Mutating a nanobody against a phage ABA sandwich domain protein

A lone tryptophan sat on a strand of the target, a phage ABA sandwich domain-containing protein from Desulfovibrionaceae. The site around it took in a neighboring strand, a loop and one face of a helix. The binder was a nanobody of 116 residues.

Target sequence: MSELIIEDLEKQLDEFFGAELPDRALQDVNVALQVAEMVKCKGYSFQMEDLCRRSMDESMWRASFSKDGEDFYVDDARAAVAVCAAVVKALG

Starting nanobody: QVQLQESGGGLVQAGGSLRLSCVASGRSISSDAMVWFRQAPGKERKFVAAIYDGGTIYAESVKGRFTISRDNAKNTVHLQMNSLKPEDTAVYYCHSYDEGSGLFYWGKGTQVTVSS

Modelled complex:
């Protein structure tokens, strides 16, 4: 199993958005949601779930983008990472 | 201590409306990402709507029917729910992420039940 690497995701986001990528998208969920809105403007549906339904102390986030019957999702304990990685998957 | 308290849930007939509130204490939420989730019995908590600095985002299943808003003077986030359907039945949770501390917080939930 490989873990999501922040530096790799930053490079991939830069390839898609360039100068339009807001700073700290992988560290700040406010910024990650801005990026998600940019992707929704391209016709994707966005969904986010906390998979740890029995625990309020821990979270495993599923962020998803869907378009034209295709689903792209990423699970990560870090909410901003899950969102941005799902963006990369959807646009890649 | 940060605490989130939801209110405004209840029983309503399909086609009806409810307005949920989430009042925060212990810190200002004016710069937080504030999110509503809902959880039906036996299911995961699913995203409903979020309000963040610069905008809002909605799950497709509620777009056009629900409106999230923030009243920073009252340290409160609202979810206006219109045209309610039985599939909207769930416990609705308020969620905040504190970027400064890296911590996130959940309210205790408010039950919404939509009868046909």
């Amino acid at each position: 199993m490989s873990e999501l690497i922040i530096e790799d995701l930053e490079k991939q986001l830069d390839e898609f958005f360039g100068a339009e990528l807001p700073d700290r998208a992988l560290q700040d969920v406010n910024v990650a949601l801005q990026v998600a809105e940019m992707v929704k403007c391209k016709g994707y549906s966005f969904q986010m779930e906390d998979l740890c339904r029995r625990s309020m102390d821990e979270s495993m986030w599923r962020a998803s983008f869907s378009k034209d019957g295709e689903d792209f999702y990423v699970d990560d304990a870090r909410a901003a990472v899950a969102v941005c990685a799902a963006v990369v998957k959807a646009l890649g | 201590q940060v605490q989130l308290q939801e209110s405004g849930g209840g029983l309503v007939q399909a086609g009806g409306s409810l307005r949920l509130s989430c009042v925060a204490s212990g810190r200002s939420i004016s710069s937080d990402a504030m999110v509503w989730f809902r959880q039906a019995p036996g299911k995961e908590r699913k995203f409903v709507a979020a309000i963040y600095d610069g905008g809002t985002i909605y799950a497709e299943s509620v777009k056009g029917r629900f409106t999230i808003s923030r009243d920073n003077a009252k340290n409160t986030v609202h979810l206006q729910m219109n045209s309610l359907k039985p599939e909207d039945t769930a416990v609705y949770y308020c969620h905040s992420y504190d970027e400064g501390s890296g911590l996130f917080y959940w309210g205790k939930g408010t039950q919404v039940t939509v009868s046909s």

Every structure and every effect on binding described here was computed, not measured. Residues were numbered sequentially along each chain, without an antibody numbering scheme. All mutations were in the binder, and a script applied each set to the current lead, the best design up to that point.

In the starting model, binder framework residues Arg45 and Phe47 formed backbone-to-backbone hydrogen bonds with target Asp50 and Met48. Binder Phe37, His95 and Trp106 gathered around the tryptophan, target Trp61, while the CDR loops met the helix carrying target Val29 through Lys40.

Step 1 combined A33Y in CDR1 with F104I in CDR3. Ala33 had rested against target Asn30 and hydrogen-bonded to it through the backbone, while Phe104 had only grazed target Met56, Glu58 and Ser59. Against this target, the variant was predicted to be a worse binder than the starting design, which stayed the lead. It could not be placed with confidence, so there were no new contacts to read. A tyrosine may have been too bulky so close to the helix, but its effect was not separated from that of F104I.

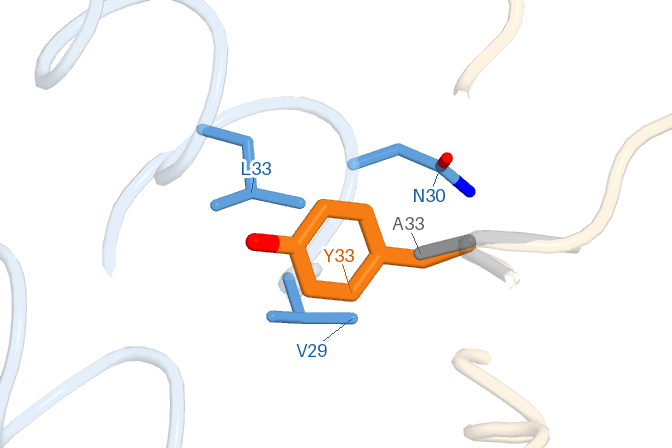
A33Y laid onto the earlier pose, with the old side chain in gray, the new one in orange, and target Val29, Asn30 and Leu33 in blue. In every panel, a dashed line is a polar contact in that particular model; the text counts only contacts that most of the models share.

Step 2 tried A33S and F104K, again replacing the alanine beside target Asn30 and the phenylalanine at the rim of the site. Predicted binding stayed about where it was, and neither mutation was kept. Ser33 reproduced the alanine's packing and backbone hydrogen bond, and Lys104 brushed target Ser59, Trp61 and Ala77. Serine was probably small enough to fit, and a backbone bond does not call for one particular side chain.

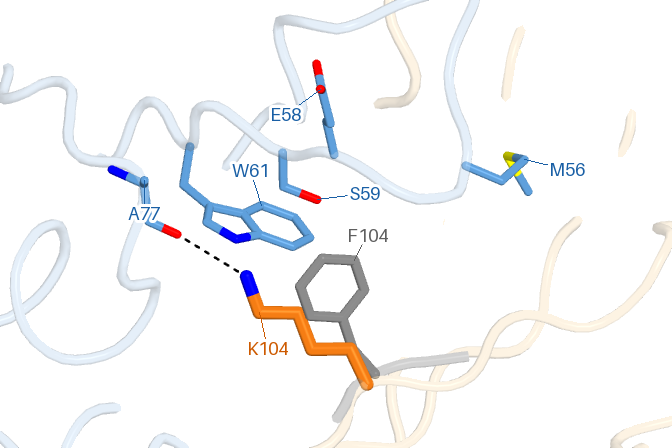
F104K with target Met56, Glu58, Ser59, Trp61 and Ala77.

Step 3 introduced A50L, E99L and F104Y. Ala50 in CDR2 had just reached target Leu33, and Phe104 had made only glancing contacts. Glu99 in CDR3 had formed a salt bridge with target Arg24 while lying against the similarly charged target Asp28. The variant was computed to bind less strongly than the current lead and was dropped. No reliable pose emerged. Crowding at position 50 and removal of the salt bridge were both possible causes.

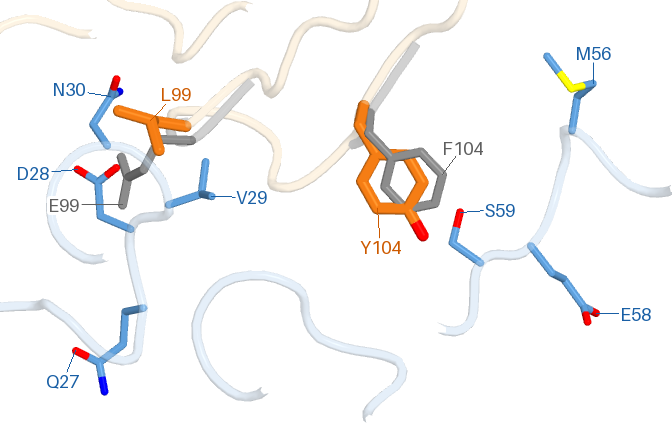
F104Y and E99L laid onto the earlier pose, with target Asp28, Val29, Met56, Glu58 and Ser59.

Step 4 made Y52F and Y58V in CDR2, along with F104L. Tyr52 had lain across target Asn30, Leu33 and Gln34, the Tyr58 backbone had hydrogen-bonded to target Lys40, and Phe104 had remained peripheral. The predicted effect was favorable for binding, and all three mutations entered the lead. Phe52 and Val58 preserved their predecessors' contacts, and Leu104 skimmed target Ser59. Binder Lys63 no longer sat close to target Lys40, although another like-charge pair appeared between binder Glu44 and target Glu49. A less polar ring may have suited target Leu33, but the contacts did not clearly explain the gain.

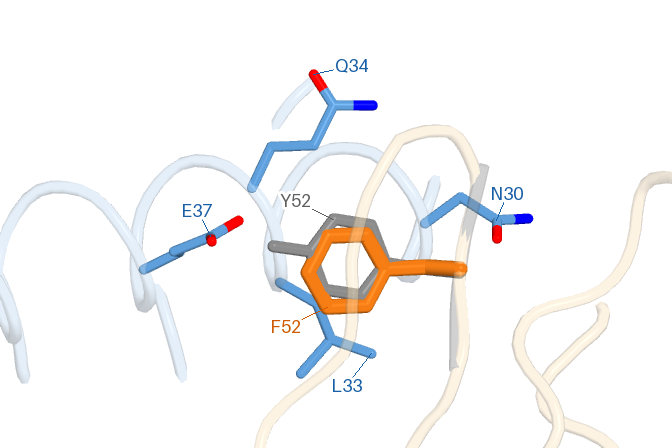
Y52F with target Asn30, Leu33, Gln34 and Glu37.

Step 5 paired D32Y in CDR1 with Y97W in CDR3. Asp32 had hardly met target Asn30, and Tyr97 had leaned on target Val29 and Trp61. With both mutations present, the binder's hold was predicted to tighten greatly, and the variant became the current lead. Tyr32 still only grazed Asn30, but Trp97 spread across target Val29, Met48, Trp61 and Ala79. Binder Lys46 also gained a salt bridge with target Glu49. The larger ring plausibly covered more of this nonpolar patch, though removing the charge at position 32 could also have mattered.

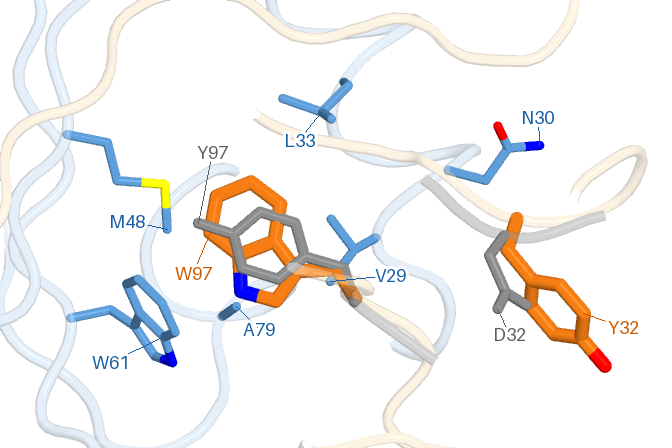
Y97W and D32Y with target Val29, Asn30, Met48, Trp61 and Ala79.

Step 6 placed I57N and A59T in CDR2. Ile57 had sat against target Ala36 and Glu37, and Ala59 had lightly touched target Phe46 and Gln47. Grafting the pair onto the current lead loosened its modelled grip, so the lead was unchanged. Asn57 contacted and hydrogen-bonded to target Lys40, Thr59 hydrogen-bonded to target Gln47, and the salt bridge from binder Lys46 was lost. Polar groups give up bonds to water on binding, so the new hydrogen bonds may not have repaid the loss of nonpolar packing.

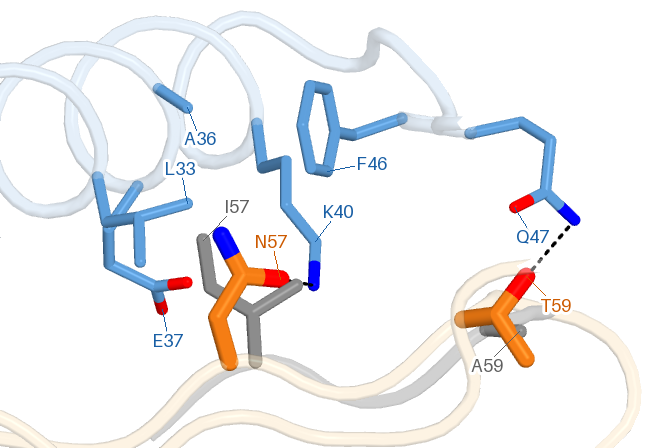
I57N and A59T with target Ala36, Glu37, Lys40, Phe46 and Gln47.

Step 7 combined D53Q, H95F and W97M. Asp53 in CDR2 had touched target Asn30 and made backbone hydrogen bonds to it and to target Gln34. In CDR3, His95 had rested on target Trp61, and Trp97 had covered the nonpolar patch. The variant was predicted to be a poorer binder than the current lead and was set aside. Gln53 kept the hydrogen bonds but not the packing, and Phe95 still met Trp61. Met97 reached only target Val29 and Ala79, which suggested that a flexible chain was a poor substitute for a broad ring.

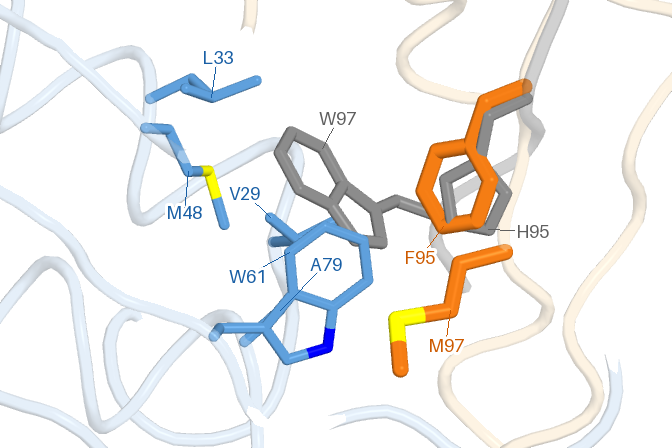
W97M and H95F with target Val29, Met48, Trp61 and Ala79.

Step 8 made I57L and L104H. Ile57 had contacted target Ala36 and Glu37, while Leu104 had scarcely reached target Met56. Predicted binding went up, and both mutations were carried forward. Leu57 settled among target Leu33, Ala36, Glu37, Lys40 and Phe46, and His104 hydrogen-bonded to target Ser59, although binder Lys46 lost its salt bridge. Leucine branches farther from the backbone than isoleucine does, which may have let it fill the groove between helix and strand. The histidine could have shared in the gain.

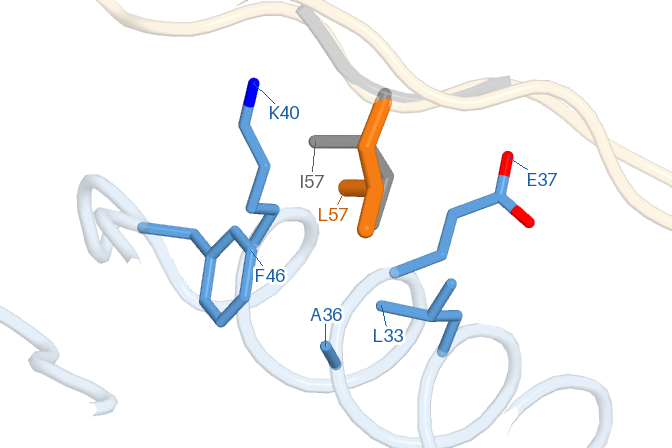
I57L with target Leu33, Ala36, Glu37, Lys40 and Phe46.

Step 9 introduced A33I, F52R and D53K. Ala33 had touched target Asn30, Phe52 had covered target Leu33, Gln34 and Glu37, and the Asp53 backbone had bonded to target Asn30 and Gln34. The variant was computed to bind far less strongly than the current lead and was discarded. Ile33 added contact with target Val29, and Arg52 formed a salt bridge with Glu37 but left Leu33. Lys53 found no lasting partner, and binder Glu60 lost a hydrogen bond to target Ser45. The new charge pair apparently could not make up for the lost packing and hydrogen bonds.

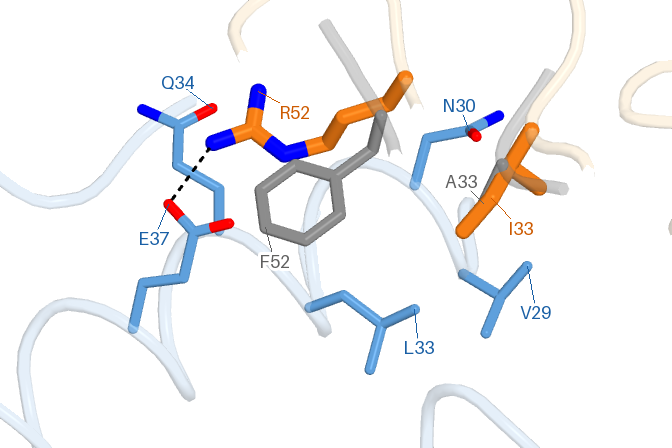
F52R and A33I with target Val29, Asn30, Leu33, Gln34 and Glu37.

Step 10 tried F52Y and L57Y. Phe52 had lain along the target helix and Leu57 in the adjoining groove, both touching target Leu33 and Glu37. With the two tyrosines in place, the binder's hold was expected to loosen sharply, and neither was kept. The variant had no dependable pose. Tyrosine at position 52 had been compatible with the starting pose, so the added bulk at position 57 seemed the likelier cause.

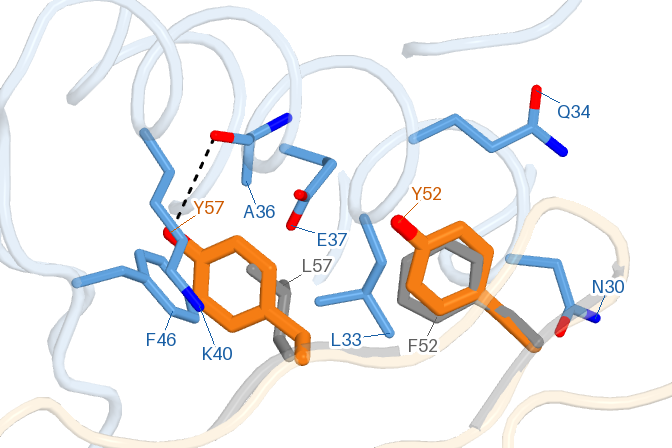
L57Y and F52Y laid onto the earlier pose, with target Leu33, Gln34, Glu37, Lys40 and Phe46.

Step 11 paired A50S with L57F. Ala50 had sat at the edge of target Leu33, which Leu57 had also contacted from within the groove. Adding these mutations to the current lead greatly weakened its predicted grip, and the lead stood. The placement was again too uncertain to give contacts. The result fitted a groove too tight for an aromatic ring, even one without a hydroxyl, though a polar serine near Leu33 might also have been costly.

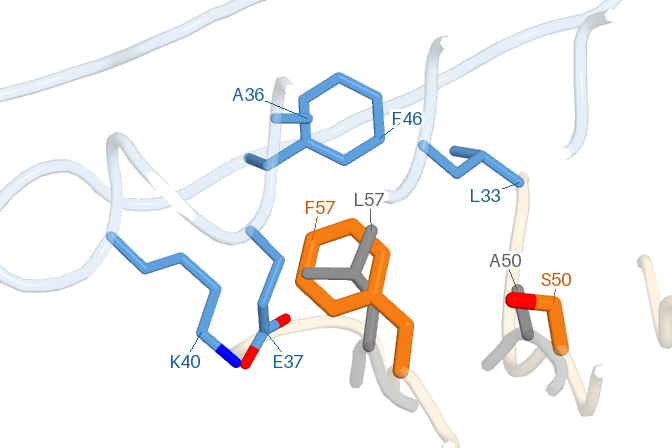
L57F and A50S laid onto the earlier pose, with target Leu33, Ala36, Glu37, Lys40 and Phe46.

Step 12 made Y32I and W97Y, the latter restoring the starting residue. Tyr32 had only brushed target Asn30, whereas Trp97 had spanned target Val29, Met48, Trp61 and Ala79. The computed effect on binding was favorable, and the variant became the current lead. Ile32 packed against Asn30, while Tyr97 met target Asp28 and Val29 and made a backbone hydrogen bond to Asn30. Binder His104 gave up its bond to target Ser59 and replaced binder His95 against Trp61. A closer fit around Asn30 may have outweighed the smaller ring, so the best residue at position 97 possibly depended on its neighbors.

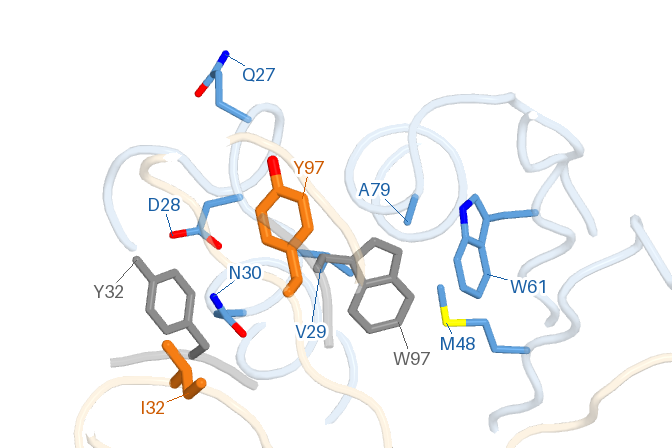
W97Y and Y32I with target Asp28, Val29, Asn30, Met48, Trp61 and Ala79.

Step 13 shortened two side chains with L57V and H104A. Leu57 had occupied the groove between the target helix and target Phe46, and His104 had rested on target Trp61. The variant was predicted to be a much worse binder than the current lead and was dropped. No trustworthy pose was found. Valine may have been too short for the groove and alanine too short to reach the tryptophan, but the two effects could not be separated.

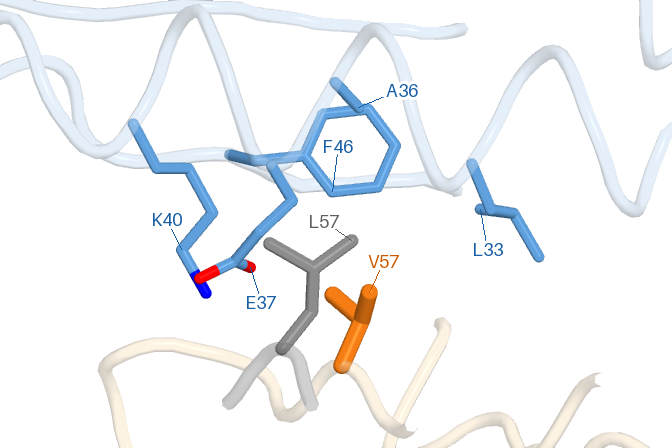
L57V with target Leu33, Ala36, Glu37, Lys40 and Phe46.

Step 14 changed adjacent CDR2 residues with T56N and L57S. Thr56 had grazed target Glu37, and Leu57 had filled the groove beside it. Modelled binding went down, and the lead was retained. Asn56 stayed marginal, while Ser57 hydrogen-bonded to target Glu37 and Lys40. The backbone of binder Val58 also bonded to Lys40, and binder Glu60 lost its bond to target Ser45. As with asparagine earlier, polar contacts at position 57 seemed to be worth less than nonpolar filling.

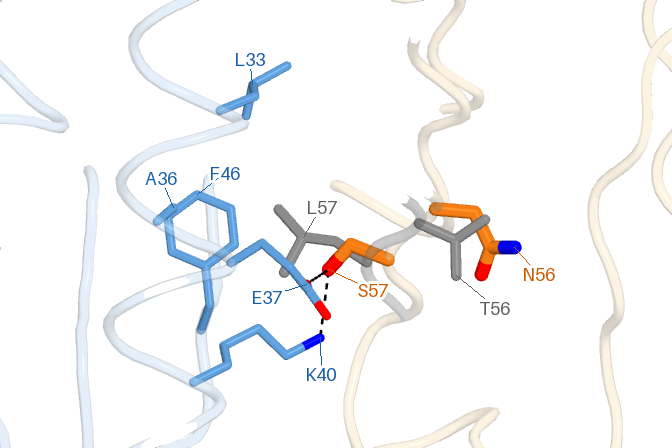
L57S and T56N with target Leu33, Ala36, Glu37, Lys40 and Phe46.

Step 15 combined I32P and Y97F. Ile32 had pressed against target Asn30, and Tyr97 had bonded to the same residue while touching target Asp28 and Val29. The variant was computed to bind more weakly than the current lead and was not kept. Pro32 made no persistent contact, and Phe97 lay against target Val29, Trp61 and Ala79. Binder Ala33 lost its backbone bond to Asn30, and binder Leu57 slipped off target Leu33 and Ala36, despite new contacts from binder Ala33, Asp53 and His95. Proline may have reshaped CDR1, though the missing tyrosine hydroxyl could also have contributed.

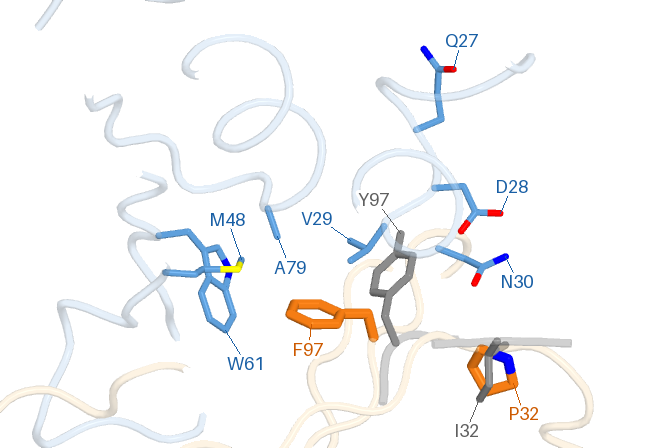
Y97F and I32P with target Asp28, Val29, Asn30, Trp61 and Ala79.

Step 16 tried L57Y with E99D. Leu57 had sat in its groove, and Glu99 had been near the like charge of target Asp28. The predicted effect was strongly unfavorable for binding, and the lead did not change. The binder adopted a different pose, with Tyr57 against target Leu33, Phe46, Gln47 and Met48, and Asp99 loosely touching target Val29, Arg78, Ala79 and Ala80. The shift again suggested that the earlier arrangement had no room for a ring at position 57.

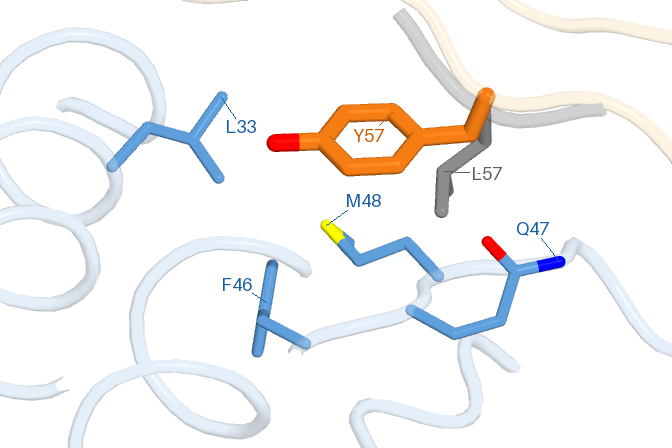
L57Y with target Leu33, Phe46, Gln47 and Met48, the old binder laid onto the variant's pose.

Step 17 introduced V35Y in CDR1 and A50P in CDR2. Both old residues had made only faint contact with target Leu33. With this pair present, the binder's hold was predicted to slacken greatly, and the variant was discarded. It could not be positioned reliably. Light contact need not mean spare room, and tyrosine may have crowded the interface while proline, lacking a backbone amide hydrogen, may have disturbed the nanobody's own strand.

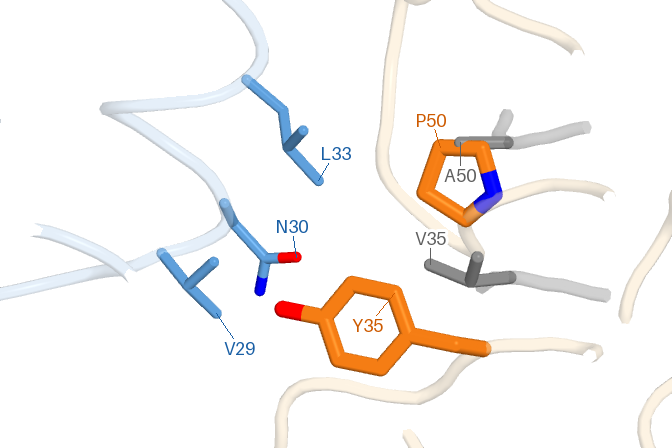
V35Y and A50P laid onto the earlier pose, with target Val29, Asn30 and Leu33.

Step 18 made I32T and H95D. Ile32 had packed against target Asn30, and His95 had been only just within reach of target Trp61. Grafting both onto the current lead loosened its computed grip by a wide margin, and neither was kept. Thr32 merely grazed Asn30, and Asp95 had no stable contact. Binder Leu57 lost touch with target Leu33 and Glu37, although binder Glu99 regained its salt bridge with target Arg24. Reduced packing at position 32 and an unpaired charge near the aromatic cluster were both plausible causes.

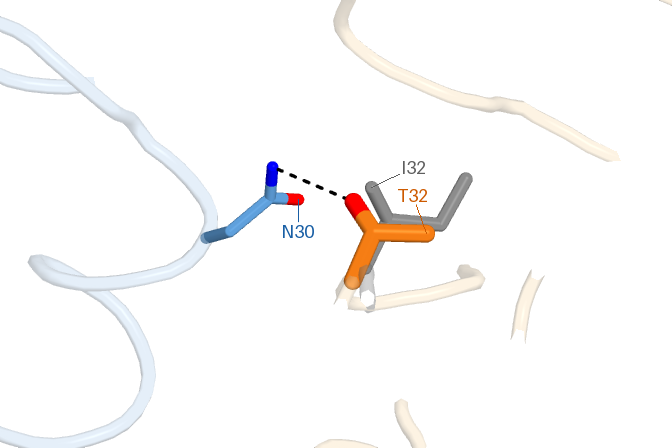
I32T with target Asn30.

The best design overall was the lead from step 12, which differed from the start by D32I, Y52F, I57L, Y58V and F104H. It was predicted to bind far better than the starting nanobody, and its interface was modelled with confidence.

Final nanobody: QVQLQESGGGLVQAGGSLRLSCVASGRSISSIAMVWFRQAPGKERKFVAAIFDGGTLVAESVKGRFTISRDNAKNTVHLQMNSLKPEDTAVYYCHSYDEGSGLHYWGKGTQVTVSS

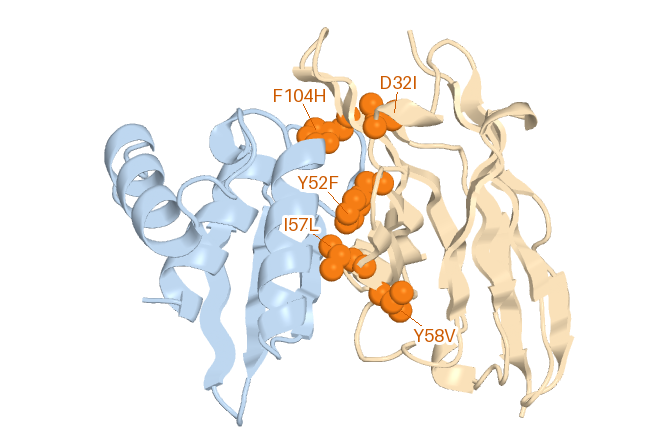
The whole final complex, with the target in pale blue, the binder in pale orange, and the side chains that differ from the start as orange spheres.

The predictions favored a binder that held the target's strand with its framework and the helix with its loops. Binder Arg45 and Phe47 paired with the backbone of target Asp50 and Met48, binder Glu44 and Arg45 formed salt bridges with target Arg53 and Asp50, and binder Phe37, His104 and Trp106 surrounded target Trp61. The framework positions were never varied, and no mutation was tested alone, so each preference remained an inference.

The clearest preference was for leucine at binder position 57, in the groove lined by target Leu33, Ala36, Glu37, Lys40 and Phe46. Along the helix, the predictions favored a binder with isoleucine at 32, a small residue at 33 and phenylalanine at 52. At 97 they favored a broad ring, either tryptophan alongside Tyr32 or, better, tyrosine alongside Ile32. They went against variants with aromatic, shorter or polar side chains at 57, bulk at 33 or 35, any tested replacement of Ala50, proline at 32 or aspartate at 95. Added hydrogen bonds and salt bridges generally did not improve predicted binding when packing along the helix was lost in exchange.